Student: The target is the Orphans transcription factor from Zea, possibly one domain of it: MATQSPHVLVVDHSRVDCLVASIVLNSFNIRVTVAGGAMEALEFLDANNSHVDLILTDYCMPDMTGYDLLREVKESPRLKHIPVVITCTDVIPERIIECFEGGAEEYMIKPLKVSDVPRILSYM

The starting nanobody, numbered sequentially along its chain, is: QVQLQESGGGLVQPGGSLRLSCAASGFTFSDYRMSWVRQAPEKGLEWVSTIIAKFDITYYKDSVKGRFTVSRDNAKNTLYLQMNSLKPEDAAQYYCARGVKLGVDGGEITSDLRGQGTQVTVSS

Predicted complex (target, then binder):
């Protein structure tokens, strides 16, 4: 057994949305690490042996989008096993299709809700 | 018991039509994106179409666009594929699948649930 509690890397440039996601996930005994953007997330993933069970990333981030992050994760032999869930405020068909074609498990509408968490857990 | 059961395959002439059905049981069908995939004898598994119930989005492999229509009836827990203007290249075993992900590095398709399939044969 690697760990007793799941660990989620939350990636979002919005401090409010990170806080909301953390509170919601923590209520299900999920440990949360927050990255304020895709580069910070990649640095975290590269710099340590921390066990990450799932990446929850906002789509609309400056510099690198959540899709760009998804692609980096899925193109890495070391990281591609980690499930990725995309969050966004908008329903845009081309964006949703792109995410699923890129290997995302799910596309969820912000804000993250308690009712979303069972589905997130199902991907781990 | 979680199950997918395909039906509706058969022998048709080029230019003909078939409608495939897939009965789902043992899970909340309306919550899942569903796909059709196919396998011809000397070929690997090939993705055909996906329907994302949550967002009411459908999308297709380029070679079947305009000829095939994926749909679902959540009240009947049934997925459909209407296939028109069938070509010999469409002949394959057709599978209904849940949780299909397309491979990034070489196109390996994975799914978390797949039925036993129904055969479509196209011949003059």
């Amino acid at each position: 057994m690697a760990t007793q509690s799941p660990h989620v890397l939350v990636v979002d440039h919005s401090r409010v949305d990170c806080l909301v996601a953390s509170i919601v996930l923590n209520s299900f005994n999920i440990r949360v690490t927050v990255a304020g953007g895709a580069m910070e997330a990649l640095e975290f993933l590269d710099a340590n042996n921390s066990h990450v069970d799932l990446i929850l990333t906002d789509y609309c981030m400056p510099d690198m989008t959540g899709y760009d992050l998804l692609r980096e994760v899925k193109e890495s032999p070391r990281l591609k096993h980690i499930p990725v869930v995309i969050t966004c405020t908008d329903v845009i068909p081309e964006r949703i299709i792109e995410c699923f074609e890129g290997g995302a498990e799910e596309y969820m509408i912000k804000p993250l809700k308690v009712s979303d968490v069972p589905r997130i857990l199902s991907y781990m | 018991q979680v199950q997918l059961q395909e039906s509706g395959g058969g022998l048709v002439q080029p230019g003909g039509s078939l409608r495939l059905s897939c009965a789902a049981s043992g899970f909340t069908f309306s919550d899942y994106r569903m796909s059709w995939v196919r396998q011809a004898p000397e070929k690997g598994l090939e993705w055909v179409s996906t329907i994302i119930a949550k967002f009411d989005i459908t999308y297709y492999k380029d070679s079947v666009k305009g000829r095939f229509t994926v749909s679902r009836d959540n009240a009947k827990n049934t997925l459909y594929l209407q296939m028109n203007s069938l070509k010999p290249e469409d002949a394959a075993q057709y599978y209904c699948a849940r949780g299909v992900k397309l491979g990034v590095d070489g196109g390996e398709i994975t799914s978390d649930l797949r039925g036993q399939g129904t055969q479509v044969t196209v011949s003059s």

Tutor: All structures and binding changes here are computed predictions, not laboratory measurements.

Student: Is R33L+F55Y in the binder a favourable change?

Tutor: No, it is predicted to be strongly unfavourable. In the parent, R33 lies against target F100 and hydrogen-bonds to the target's E105 backbone, while F55 covers target V91, I96, Y107 and I109. Leucine cannot make that side-chain bond, and tyrosine brings a hydroxyl to a greasy patch. Either could hurt, but the variant cannot be placed reliably.

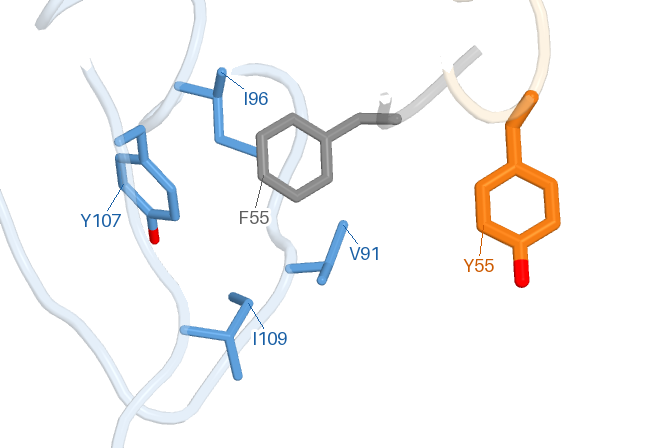
F55Y overlaid on the parent's pose, with the old side chain gray, the new one orange, and target V91, I96, Y107 and I109 blue. Dashes in these pictures mark polar contacts in a single prediction; the text counts only contacts that most of the models share.

Student: Could L102P+V104R+T110S give a tighter hold?

Tutor: No, a far looser predicted hold. In the parent's CDR3, L102 grazes target E101, V104 meets target K74, and T110 has no stable contact. The variant's placement is uncertain, leaving the loss unexplained.

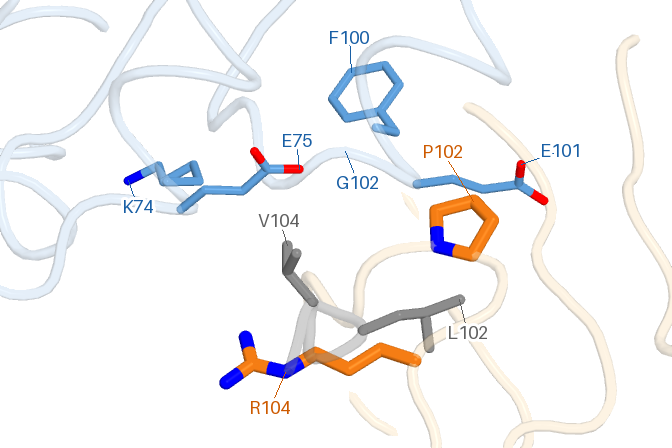
V104R and L102P overlaid on the parent's pose, with target K74, F100 and E101.

Student: What is your verdict on F55V+V104I: help, hindrance or neither?

Tutor: A predicted hindrance, with no dependable pose. Valine is probably too short to cover the hydrophobic patch under binder F55, though V104I may contribute.

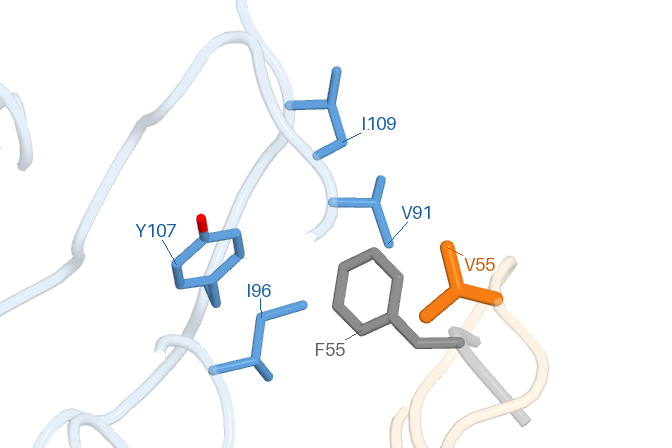
F55V with target V91, I96, Y107 and I109.

Student: Say whether G99R+L102P raises binding.

Tutor: It does in the prediction, and this becomes the parent. Where glycine had no steady partner, R99 reaches target Y123, despite the like charge of target R119 nearby. P102 settles against target E101 and G103, where leucine only brushed E101. The added packing may explain the gain, but neither edit earns separate credit.

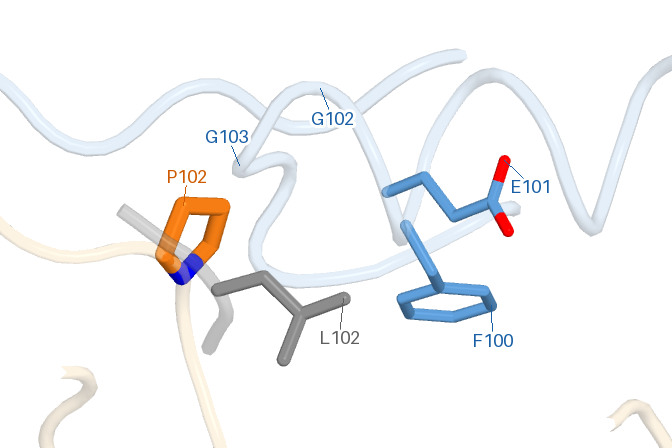
L102P with target F100, E101, G102 and G103.

Student: Any binding benefit from Y32G+I52L?

Tutor: None, it's a predicted liability. Position 32 loses its faint touch on target R119, while L52 meets target F100 as isoleucine did. Binder D31 also loses its hydrogen bond and salt bridge to R119, and F55 leaves target Y107. Glycine may loosen CDR1, or leucine may nudge CDR2.

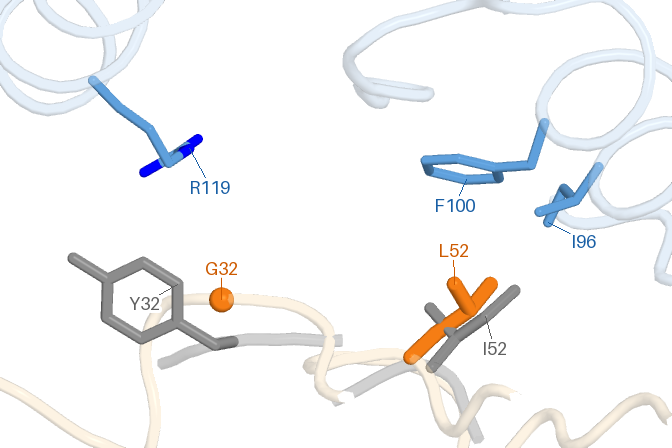
I52L and Y32G with target I96, F100 and R119.

Student: Is the I57V+V104Y variant going to bind worse?

Tutor: Yes, far worse by prediction, with no reliable placement. In the parent, I57 nestles among target P93, I96 and I97, and V104 now rests on target K80. Trimming isoleucine could loosen that hydrophobic fit, though the bulky tyrosine may also matter.

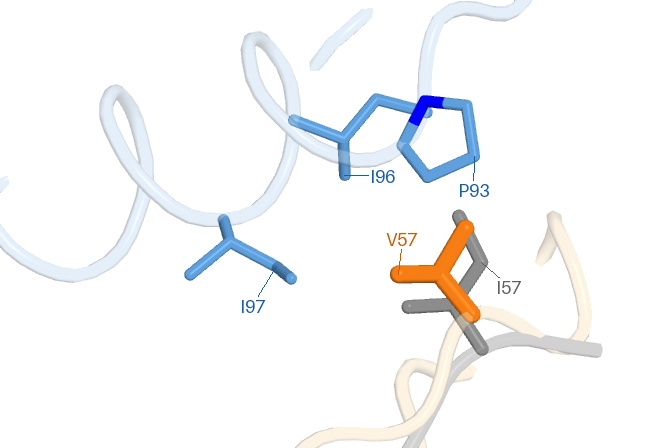
I57V with target P93, I96 and I97.

Student: Is K54Y+Y59L+V104Q favourable?

Tutor: No, it is modelled as unfavourable. K54 has no steady partner in this parent, whereas Y54 packs against and hydrogen-bonds to target R119. However, L59 keeps target I97 while losing E101, and Q104 lets go of target K80. Binder P102 trades target G103 for F100. The losses apparently outweigh the new bond.

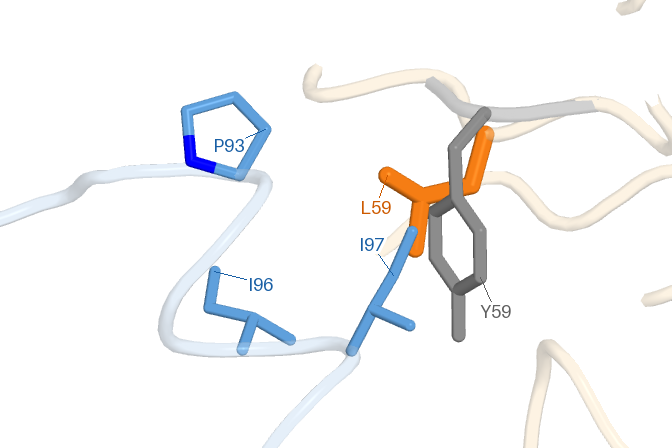
Y59L with target P93, I96 and I97, the parent overlaid on the variant's pose.

Student: Could D31E+R99K tighten the hold?

Tutor: No, a looser hold is expected. D31 has a backbone hydrogen bond and a salt bridge to target R119, which E31 hardly touches. K99 only skims target Y123, and binder K54 ends up near the like-charged R119. Both edits preserve charge, so reach and shape seem to matter.

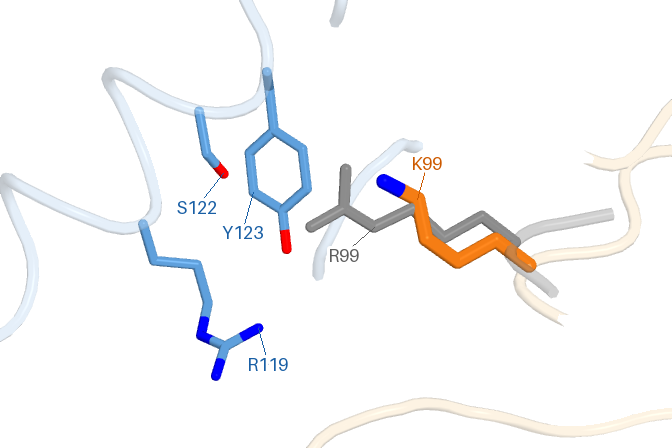
R99K with target R119, S122 and Y123.

Student: Is A53D+V104R a help, a hindrance or neither?

Tutor: A predicted help, and both edits carry forward. Position 53 has no stable contact before or after, and R104 rests on target K80 as valine did. Binder K54 regains a hydrogen bond to the target's Y107 backbone that the starting design had. The benefit may be indirect, since the edited residues' own contacts don't explain it.

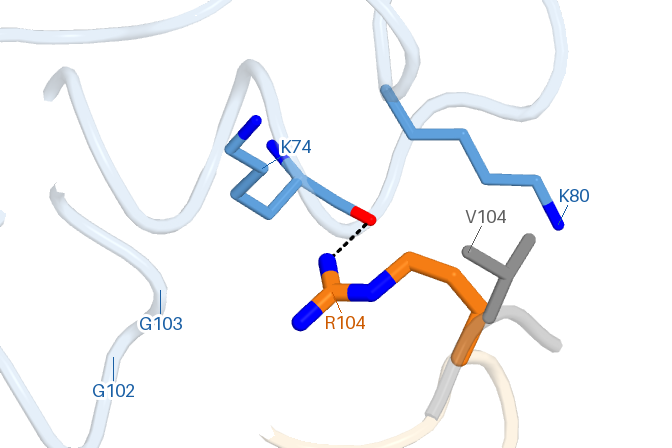
V104R with target K74, K80, G102 and G103.

Student: Say whether F29S+K54E+D105N raises binding.

Tutor: It does, as modelled, making this the parent. E54 gives up that backbone bond for a salt bridge with target R119, although it sits near the like-charged target E106. Binder R99 is no longer close to R119, and binder D31 loses its backbone bond there. Position 29 still lacks a steady contact, while N105 newly brushes target K80. Better charge pairing around R119 is plausible, but not isolated.

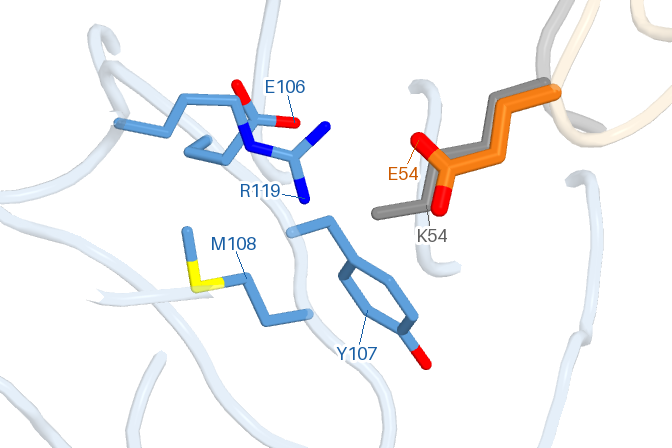
K54E with target E106, Y107 and R119.

Student: Any benefit from R33S+P102Y+R104L?

Tutor: None, it's a large predicted liability, without a trustworthy pose. Serine probably cannot reach target F100 and E105 as R33 does. The other edits replace residues resting on target G103 and K80, so the blame cannot be assigned.

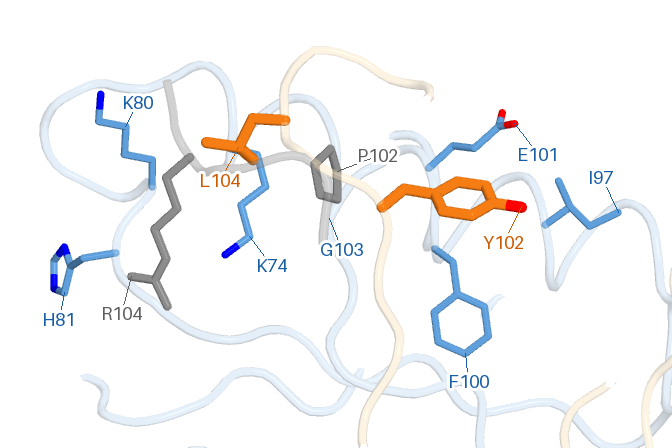
P102Y and R104L with target K80, F100, E101 and G103.

Student: Will R104I+N105G bind worse?

Tutor: Yes, the prediction is far worse. Both positions leave target K80: I104 merely grazes target F100 and E101, and G105 grazes E101. A branched residue beside a flexible glycine may reshape this part of CDR3.

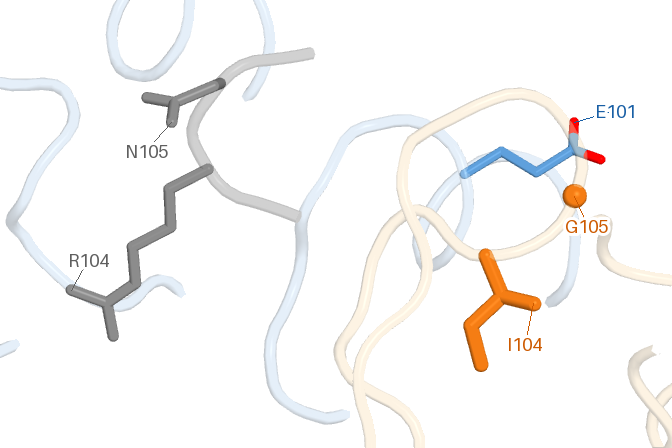
R104I and N105G with target E101, the parent overlaid on the variant's pose.

Student: Is F55L+Y59R a favourable change?

Tutor: No, it is computed to be very unfavourable, and no pose is convincing. The binder loses two aromatic rings, one over the target's V91 patch and one against target I97 and E101. Arginine might pair with E101, but any such gain seems insufficient.

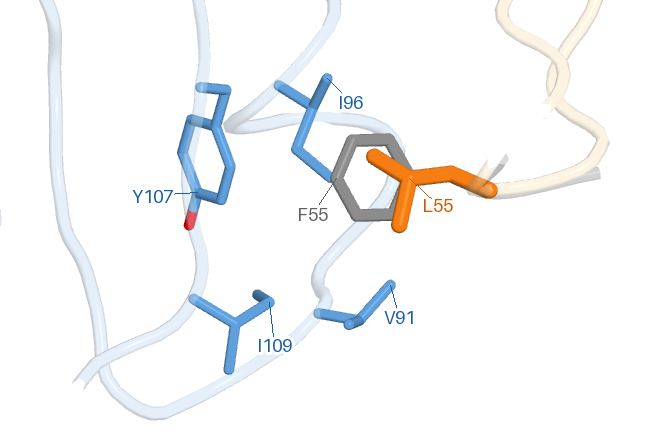
F55L with target V91, I96, Y107 and I109.

Student: Could E54Q+R104Y give a tighter hold?

Tutor: No, the predicted hold stays similar, so the parent stays. Q54 loses both the bridge to target R119 and the repulsion from target E106. Y104 exchanges packing on target K80 for a hydrogen bond to the target's G102 backbone. Binder D31 bonds to R119 again, while binder R99 bonds to target S122 but nears R119. These changes may cancel.

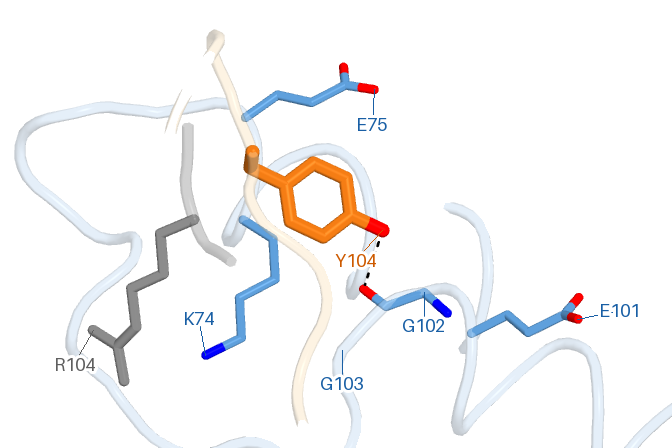
R104Y with target K74, E101 and G102, the parent overlaid on the variant's pose.

Student: And your verdict on F55L+I57Y?

Tutor: A major predicted hindrance, with a shifted pose. L55 keeps target V91 and I109 but loses I96 and Y107, while Y57 trades target I97 for V91. Binder Y59 and P102 lose target E101 and G103, respectively. New contacts, including a salt bridge from binder R33 to target E106, apparently cannot offset the altered hydrophobic fit.

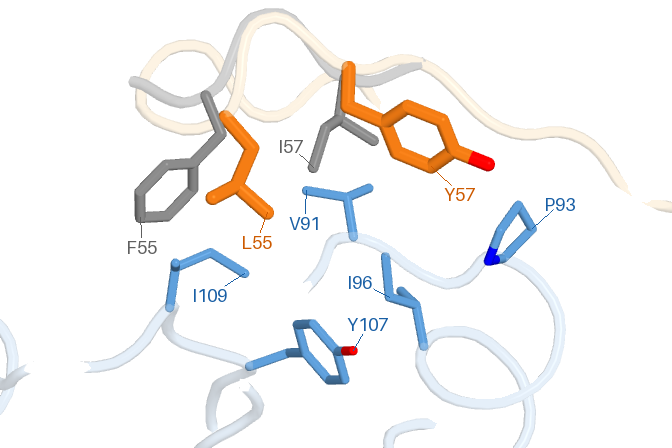
F55L and I57Y with target V91, P93, I96, Y107 and I109, the parent overlaid on the variant's pose.

Student: Which design is best overall?

Tutor: The one carrying F29S+A53D+K54E+G99R+L102P+V104R+D105N. It is predicted to bind far better than the start, with moderate confidence in its interface: QVQLQESGGGLVQPGGSLRLSCAASGFTSSDYRMSWVRQAPEKGLEWVSTIIDEFDITYYKDSVKGRFTVSRDNAKNTLYLQMNSLKPEDAAQYYCARRVKPGRNGGEITSDLRGQGTQVTVSS

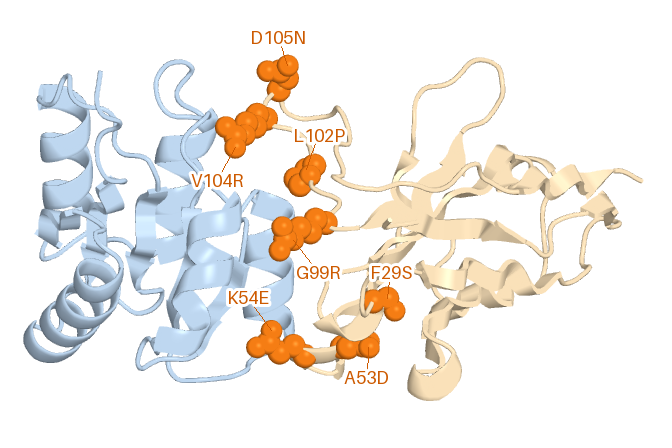
The final complex, with the target pale blue, the binder pale orange, and side chains that differ from the start as orange spheres.

Student: What does this target want from a binder?

Tutor: The predictions favour a fitted hydrophobic core: aromatic F55 on target V91, I96, Y107 and I109, branched I57 on target P93, I96 and I97, and aromatic Y59 on target I97 and E101. Binder I52 and R33 cover target F100, while R33 and K101 engage target E105 through its backbone and charge, respectively.

Around that core, they favour an acidic residue at 54 facing target R119, arginine at 99 on target Y123, compact proline at 102 on target G103, and arginine at 104 along target K80, though Q54 with Y104 does about as well. They disfavour variants that replace binder R33, F55, I57 or Y59, or put glycine at 32 or 105. Because every variant combines edits, each single-position preference remains an inference.